User: The target is cystatin-B from a percomorph fish: MAPKMLPVSFTDPRKPDEEIRNICVQMKPEAEKKTGKDYKVFHALEYRSQVVEGVNYLIKVDIGEKDHCLHLLVYQDLSGKNTLTGVKEAKMDDPLEPFNVNTA

The starting design is a helical minibinder: SKLKREKERISRDYRKALEELIKKFESGEDYSEILRKLMRLIKEFIKFLKGKKARSLKRLMIMAMEASGEERIYILKVIEKKMKVLISQ

The predicted pose of the binder on its target:
């Protein structure tokens, strides 16, 4: 795999806006499928962005648990299509950092 | 259509200004004025967009404003590619 030129880092964590909340809602069914759990609470808490040929979003998601959350990795291509590329179960105080994903 | 032709004009003007900005960047010259021109062209292009498309391009513009150096140049190039995709939609 030749690394694409990735001259852009992820931003610092930021407060969600309407777009990030919409992406979070859109990704809920696939996140549930990957974790095998149903979530009654599924709200974005913060996110980081990385410009590639598109945008990688790293989103921290409140799942209604005091000590645990999800981290989602979402790729939005230039056409605006969002793909859930990874899900990680995390502790609430874990840093929001990119993580390796399993490819099925 | 008239809207598509305006978007295409803006995209061409953007590409030309971006080429000029890159030359100044590579030579160590101040490119602040050209950067402002690029920002105006992005805002003008956004006027022809609705909903998610407008928000998506605006987000890239903000990220370019916040970045610097080679990261900014990369984002400005991605914005050009995004404009081309948005014209074809």
């Amino acid at each position: 795999m030749a690394p694409k030129m990735l001259p852009v880092s992820f931003t610092d964590p930021r407060k969600p806006d309407e777009e990030i909340r919409n992406i979070c809602v859109q990704m809920k069914p696939e996140a549930e499928k990957k974790t095998g759990k149903d979530y009654k609470v599924f709200h974005a808490l913060e996110y980081r962005s990385q410009v590639v040929e598109g945008v990688n979003y790293l989103i921290k998601v409140d799942i209604g648990e005091k000590d645990h959350c999800l981290h989602l990795l979402v790729y939005q291509d230039l056409s605006g299509k969002n793909t859930l590329t990874g899900v990680k179960e995390a502790k609430m105080d874990d840093p929001l950092e990119p993580f390796n994903v399993n490819t099925a | 259509s008239k809207l598509k032709r305006e978007k295409e004009r803006i995209s061409r003007d953007y590409r030309k200004a971006l080429e000029e900005l890159i030359k100044k960047f590579e030579s160590g010259e101040d490119y602040s004025e050209i950067l402002r021109k690029l920002m105006r062209l992005i805002k003008e292009f956004i006027k022809f967009l609705k909903g998610k498309k407008a928000r998506s391009l605006k987000r890239l513009m903000i990220m370019a404003m916040e970045a610097s150096g080679e990261e900014r140049i990369y984002i400005l190039k991605v914005i050009e590619k995004k404009m081309k995709v948005l014209i074809s939609q």

How does it sit on the target?

Model: It binds through its third and fourth helices in the predicted complex. All structures and binding outcomes here come from a computer model, not from measurement.

On helix 3, Arg59 forms a salt bridge with the target's Asp17, and Glu66 forms one with its Arg14. Leu60 and Met63, joined by Tyr74, Ile75 and Val78 from helix 4, surround the target's Val51. Along helix 4, Glu71 meets the target's Pro7 to Ser9 loop, Lys81 pairs with its Glu53, and Lys82 and Val85 rest on its Leu78. Gln89, in the tail, reaches the target's Ser79.

User: What happens in the first round, with Lys52Arg and Glu71Asn?

Model: Predicted affinity decreases. Arg52, on helix 3, settles against the target's Glu19, but the shorter Asn71 loses glutamate's contact with Pro7 and its hydrogen bond to the Ser9 backbone. The binder's Tyr74 also slips off Pro7 and Val8, so a looser hold on that loop may be responsible.

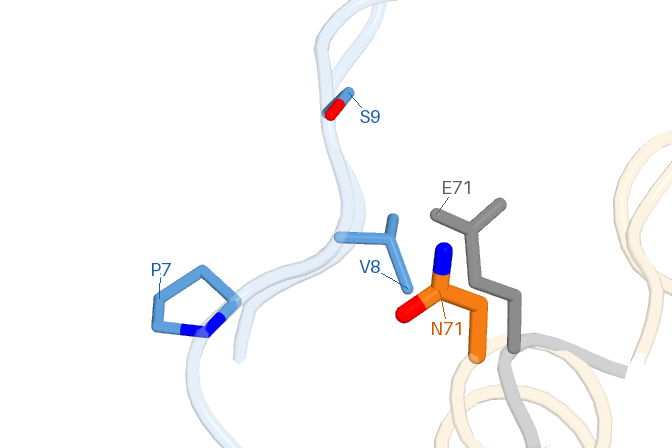
Glu71Asn near the target's Pro7, Val8 and Ser9, with the old side chain gray, the new one orange and target residues blue. The close-ups each come from a single predicted structure, whose polar contacts are dashed; some don't hold up in repeat predictions, and the text doesn't count them.

User: What about Glu66Gln with Val85His?

Model: By the model, this design is much less likely to bind, and it has no reliable placement. Glutamine lacks the charge that pairs with the target's Arg14, while histidine puts a polar ring where valine fits against Leu78. Either could matter.

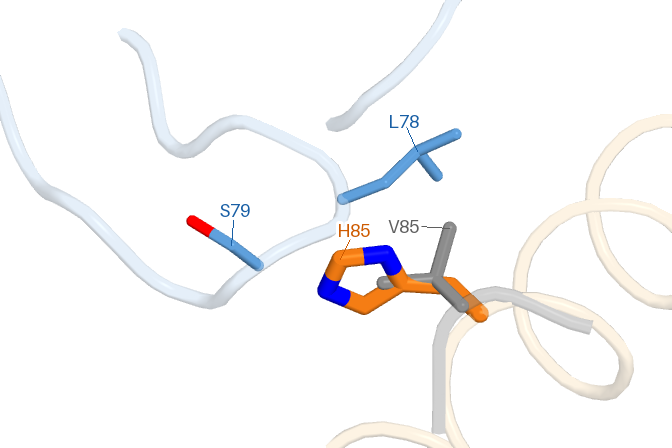
Val85His beside the target's Leu78 and Ser79.

User: And Glu71Gln, Tyr74Phe and Val78Gly, all on helix 4?

Model: Predicted affinity falls sharply, leaving no trustworthy complex to inspect. The changes remove a charge, a hydroxyl and the valine side chain touching the target's Val51. Glycine also tends to destabilize helices, though its part cannot be separated from the others.

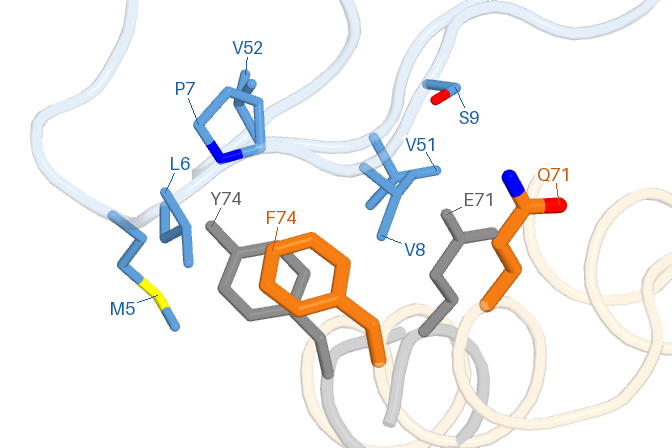
Tyr74Phe and Glu71Gln near the target's Met5 to Ser9, Val51 and Val52.

User: How does Tyr74Ile with Val78Trp fare?

Model: The model rates it far less likely to bind and cannot place it confidently. Isoleucine may not span the target's Pro7, Val8, Val51 and Val52 as tyrosine's ring does, and tryptophan may crowd the space beside Val51.

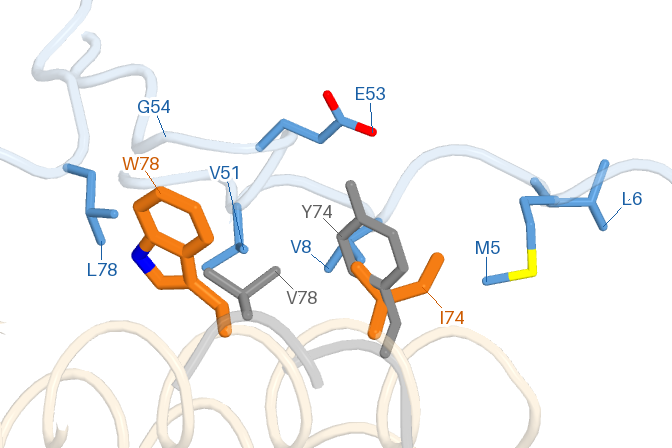
Tyr74Ile and Val78Trp with the target's Val8, Val51, Glu53 and Leu78.

User: What do Arg59Glu and Lys82Gln do?

Model: They lower predicted affinity. Glu59 gives up the target's Asp17, Glu19 and Tyr57, keeps a hydrogen bond to Tyr47 and pairs with Arg14. The binder's Arg55 takes over at Asp17. Gln82 preserves lysine's contacts, but the binder lets go of the target's Ser79. Reversing a charge beside acidic residues is a plausible cause.

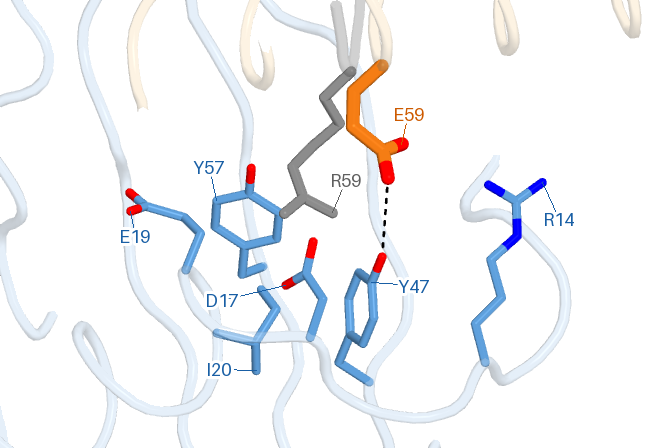
Arg59Glu among the target's Arg14, Asp17, Glu19, Tyr47 and Tyr57.

User: And Lys52Glu with Arg55Ala, on helix 3?

Model: Predicted affinity is essentially unchanged, so the starting design remains the best so far. Both original side chains only graze the target around Glu19, which may explain the tolerance. Glu52 gains a hydrogen bond to the target's Asn22, while the binder's Gln89 loses its bond to Ser79.

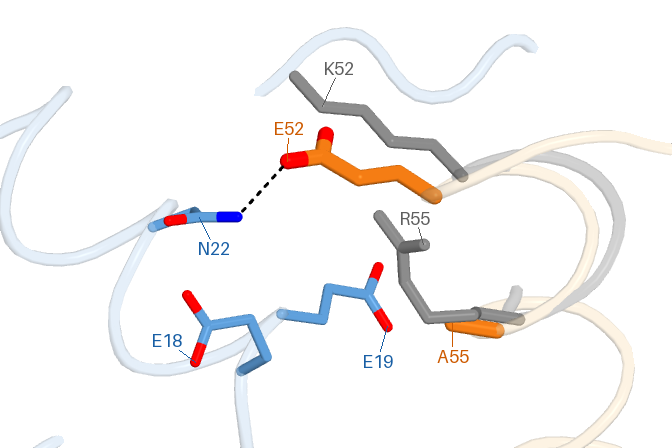
Lys52Glu and Arg55Ala near the target's Glu18, Glu19 and Asn22.

User: What follows from Arg59Asp and Lys82Val?

Model: Binding becomes much less likely in the model, with no dependable pose. Aspartate brings a short, negative side chain near the target's Asp17 and Glu19, inviting repulsion. Valine probably cannot reproduce lysine's hydrogen bond to the target's Leu78 backbone.

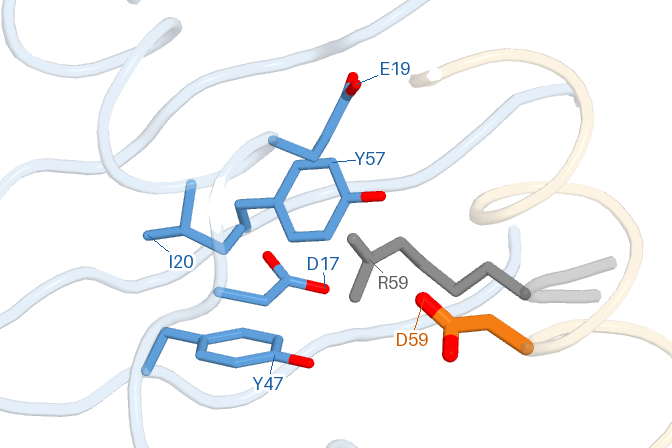
Arg59Asp by the target's Asp17, Glu19, Tyr47 and Tyr57.

User: Suppose the changes are Glu71Arg and Tyr74Lys?

Model: Predicted affinity drops steeply, and the binder's position is uncertain. Both put positive charges by the target's largely nonpolar Pro7, Val8 and Val51 patch. Covering that surface with charged groups in place of a ring is probably costly.

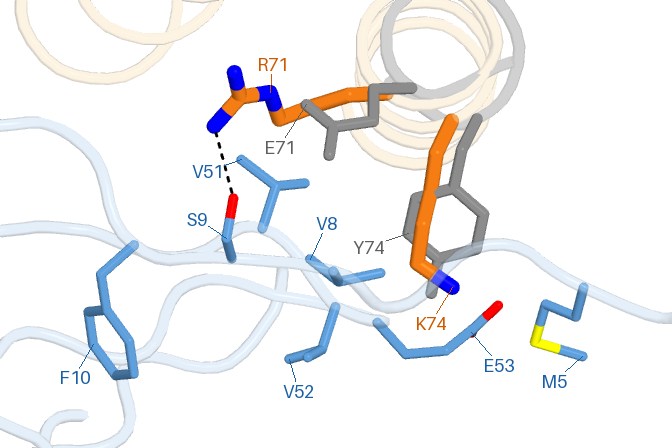
Tyr74Lys and Glu71Arg near the target's Val8, Ser9, Val51 and Val52.

User: What about Met63Phe, Glu71Arg and Ile75Lys?

Model: This variant is far less likely to bind, by the model, which finds no convincing arrangement. Phenylalanine is bulkier and stiffer than the methionine lying on the target's Ser49 and Val51. Arg71 and Lys75 bring positive charge toward its Val8. Crowding and buried charge are both possible explanations.

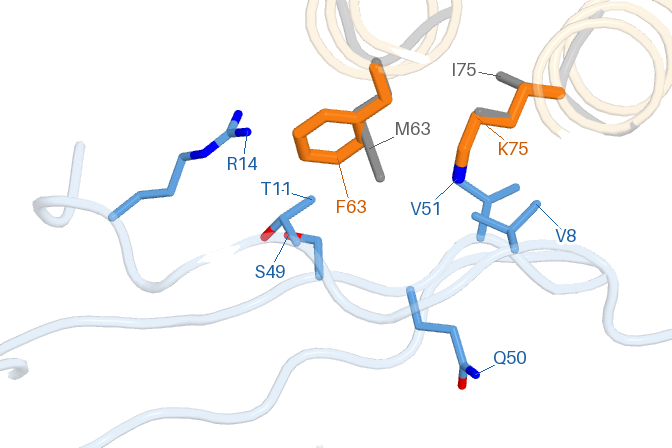
Met63Phe and Ile75Lys, overlaid on the earlier design's pose, with the target's Val8, Ser49 and Val51.

User: How do Lys52Glu, Ser56Asp and Arg59Lys turn out?

Model: They bring a large decrease in predicted affinity and no credible pose. Ser56, on helix 3, only brushes the target's Gln76, but aspartate adds bulk and charge there. With Glu52, it may make the helix too negative for the target's acidic patch, just as arginine's broad hydrogen-bonding tip is lost at 59.

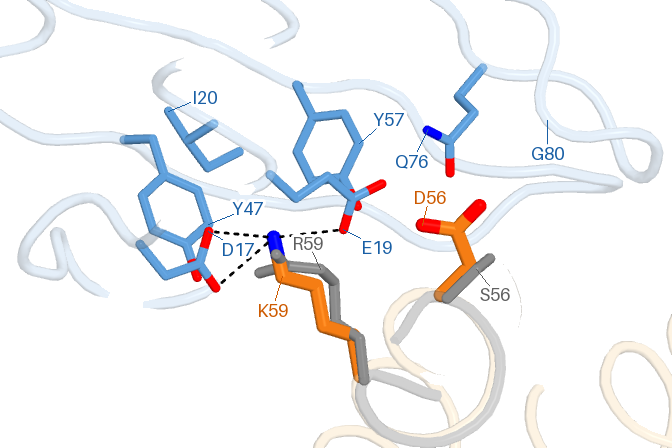
Arg59Lys and Ser56Asp near the target's Asp17, Glu19, Tyr57 and Gln76.

User: And Arg59Lys, Tyr74Phe and Lys81Ala?

Model: The design is about as likely to bind as before, by the model. Lys59 forms salt bridges with the target's Asp17 and Glu19 but loses the hydrogen bonds to Tyr47 and Tyr57. Phe74 keeps tyrosine's packing without its bond to the Val52 backbone, and Ala81 gives up the Glu53 salt bridge. Those polar contacts appear dispensable in this combination, which is not carried forward.

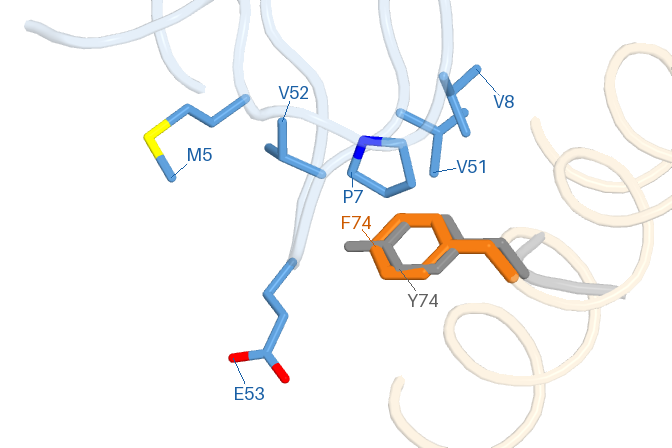
Tyr74Phe against the target's Pro7, Val8, Val51 and Val52.

User: What comes of Glu71Tyr with Tyr74Leu?

Model: Predicted affinity goes down. Tyr71 trades the target's Pro7 and Ser9 for packing and a backbone hydrogen bond at Val51. Leu74 holds only Val51, and the binder's Ile75 loses Val8. A ring at 71 apparently does not make up for what the original pair provides.

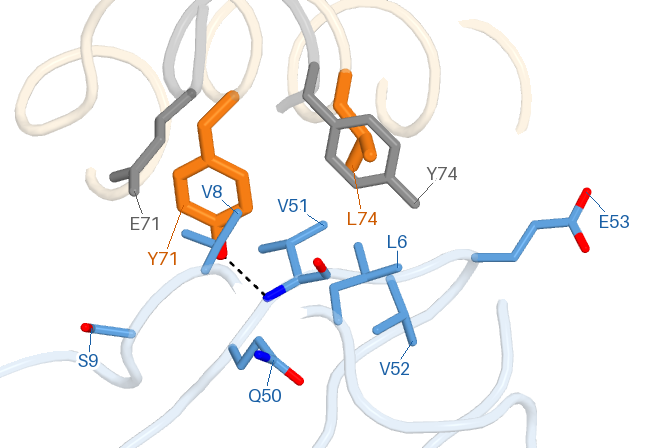
Tyr74Leu and Glu71Tyr near the target's Val8, Ser9, Val51 and Val52.

User: What about Arg55Asp, Arg59Lys and Glu66Leu?

Model: The model finds binding less likely. Leu66 cannot form the salt bridge with the target's Arg14, and Asp55 puts negative charge near its Glu19. Lys59 pairs with Asp17 and Glu19 but leaves both tyrosines. The binder's Lys77 also approaches the target's Lys4, so poorer charge matching may explain the decline.

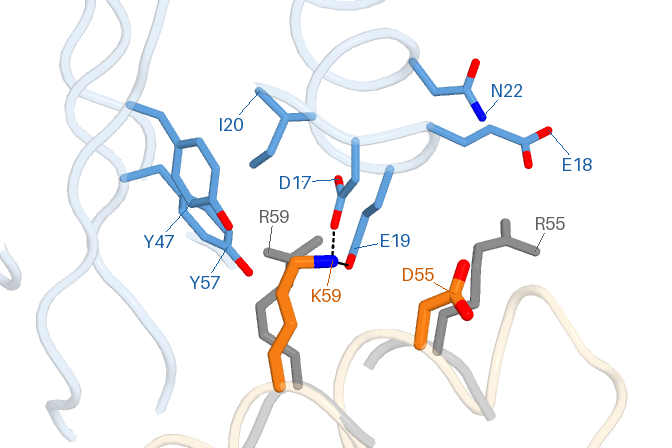
Arg59Lys and Arg55Asp by the target's Asp17, Glu18, Glu19 and Tyr57.

User: And Ser56Gly, Lys82Glu and Gln89Asn?

Model: Predicted affinity decreases greatly, with no pose to rely on. Glycine may loosen helix 3, and asparagine shortens the tail's reach toward the target's Ser79. Glutamate cannot donate a side-chain hydrogen bond to the Leu78 backbone as lysine can, and it may be repelled by the target's Asp77.

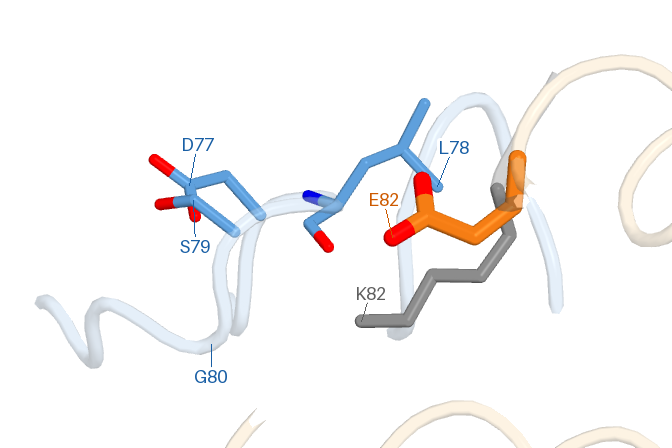
Lys82Glu beside the target's Asp77 to Gly80.

User: What happens with Arg55Ala, Glu70Ser and Ile75Thr?

Model: Predicted affinity increases, and this becomes the best design so far, with all three changes carried forward. Ala55 loses arginine's faint touch on the target, and position 70, on helix 4, has no lasting contact before or after. The smaller Thr75 keeps the target's Val51 but leaves Val8. These contacts do not explain the gain.

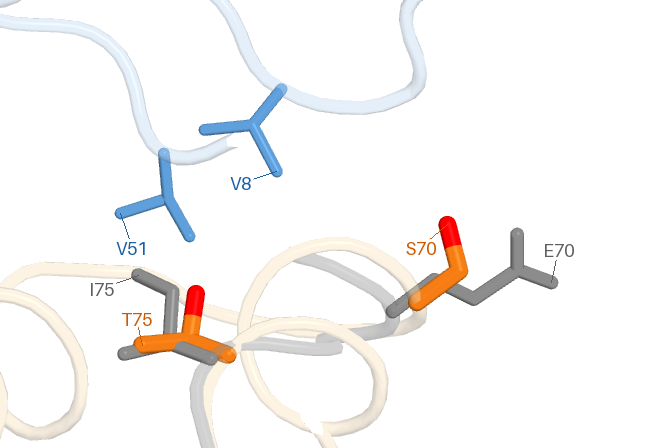
Ile75Thr and Glu70Ser with the target's Val8 and Val51.

User: On that design, what do Met63Leu and Tyr74Phe do?

Model: They make it much more likely to bind, by the model, and both enter the best design so far. Leu63 keeps the target's Val51 while leaving the polar Ser49 and Gln50. Phe74 loses the hydrogen bond to the Val52 backbone but adds Pro7 to its packing on Val8, Val51 and Val52. A snugger nonpolar cluster is a reasonable inference. However, Phe74 also appears in earlier variants that do not improve, so it cannot take the credit alone.

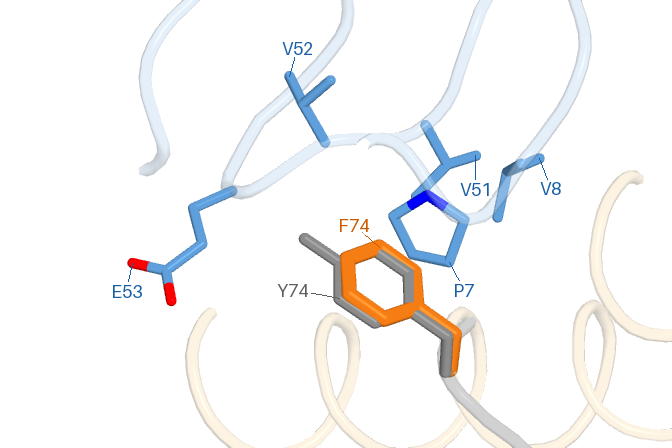
Tyr74Phe among the target's Pro7, Val8, Val51 and Val52.

User: From there, what about Phe74Leu, Lys82Arg and Gln89Met?

Model: Predicted affinity suffers a large drop. Arg82 adds hydrogen bonds to the target's Gln76 and Asp77 backbone, but Leu74 only skims Val8 and Val51, and Met89 loses the bond to Ser79. The binder's Leu60 and Glu71 also release Val51 and Ser9, respectively. Extra bonds at the edge seem unable to offset a loosened center.

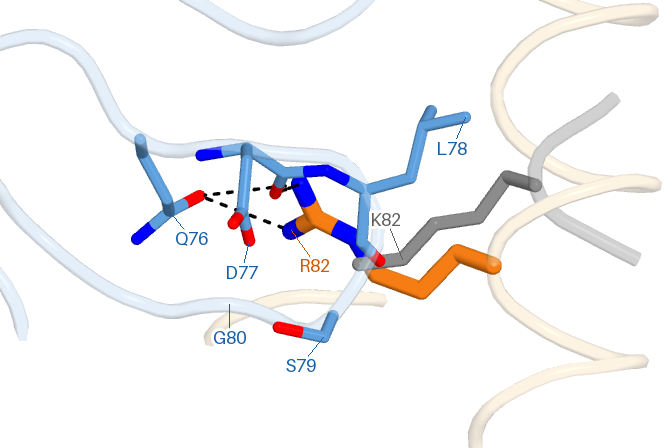
Lys82Arg near the target's Gln76, Asp77 and Leu78.

User: And Glu71Ile, Thr75Ile and Lys82Glu?

Model: Binding is far less likely in the model, and no clear placement emerges. Ile71 cannot match glutamate's hydrogen bonds to the target's Ser9, and Glu82 again puts an acid by its Leu78 backbone. Ile75 restores the starting residue beside Val51, though its share is unknown.

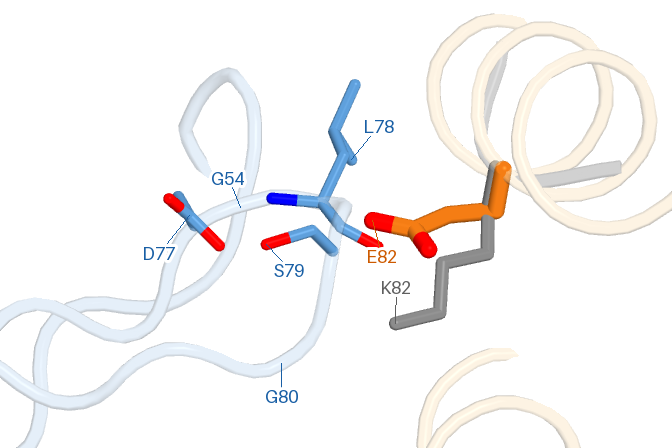
Lys82Glu, overlaid on the earlier design's pose, beside the target's Asp77, Leu78 and Ser79.

User: How do Arg59Lys, Glu71Asp and Phe74Leu fare?

Model: Predicted affinity falls a long way. Lys59 retains the salt bridges but not the hydrogen bonds to the target's Tyr47 and Tyr57. The shorter Asp71 misses Ser9, Leu74 holds only Val8, and the binder's Leu60 loses Val51. Since Lys59 is tolerated in an earlier round, the helix 4 changes are the likelier cause.

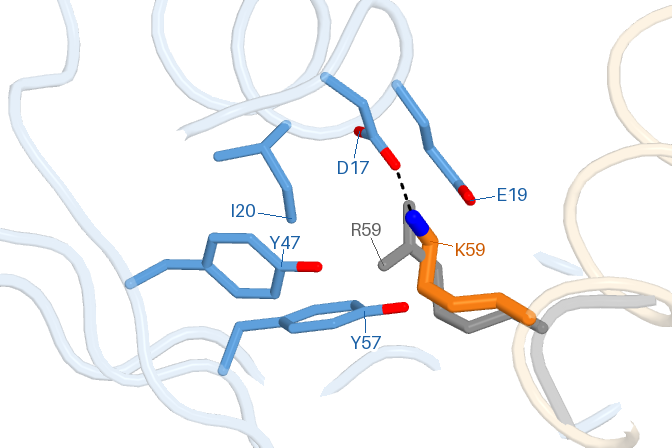
Arg59Lys with the target's Asp17, Glu19, Tyr47 and Tyr57.

User: Which design is best overall?

Model: It is the one carrying Arg55Ala, Met63Leu, Glu70Ser, Tyr74Phe and Ile75Thr, with a confidently modelled interface and much higher predicted affinity than the start.

Its sequence is: SKLKREKERISRDYRKALEELIKKFESGEDYSEILRKLMRLIKEFIKFLKGKKAASLKRLMILAMEASGSERIFTLKVIEKKMKVLISQ

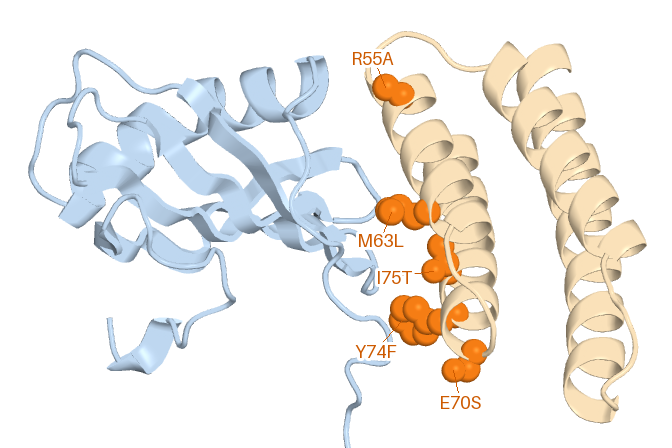
The whole final complex, with the target pale blue, the binder pale orange and side chains that differ from the start as orange spheres.

User: So what does this target want from a binder?

Model: The predictions favor a close-fitting, mostly nonpolar cluster around the target's Val51: leucines at binder positions 60 and 63, small Thr75 and Val78, and an aromatic ring at 74 that also covers Pro7, Val8 and Val52.

Around it, they favor a positive residue at 59 for the target's Asp17 and Glu19, with arginine also bonding to Tyr47 and Tyr57. Glu66 suits the target's Arg14, Glu71 has the reach for Ser9, and Lys82 and Val85 hold Leu78. Positions 52, 55 and 81 look more forgiving.

They disfavor acids at 59 or 82, charge in the central cluster, loss of the ring at 74, replacement of Glu71, and glycine or tryptophan at 78. Every round combines changes, so these preferences are inferred from patterns rather than isolated effects.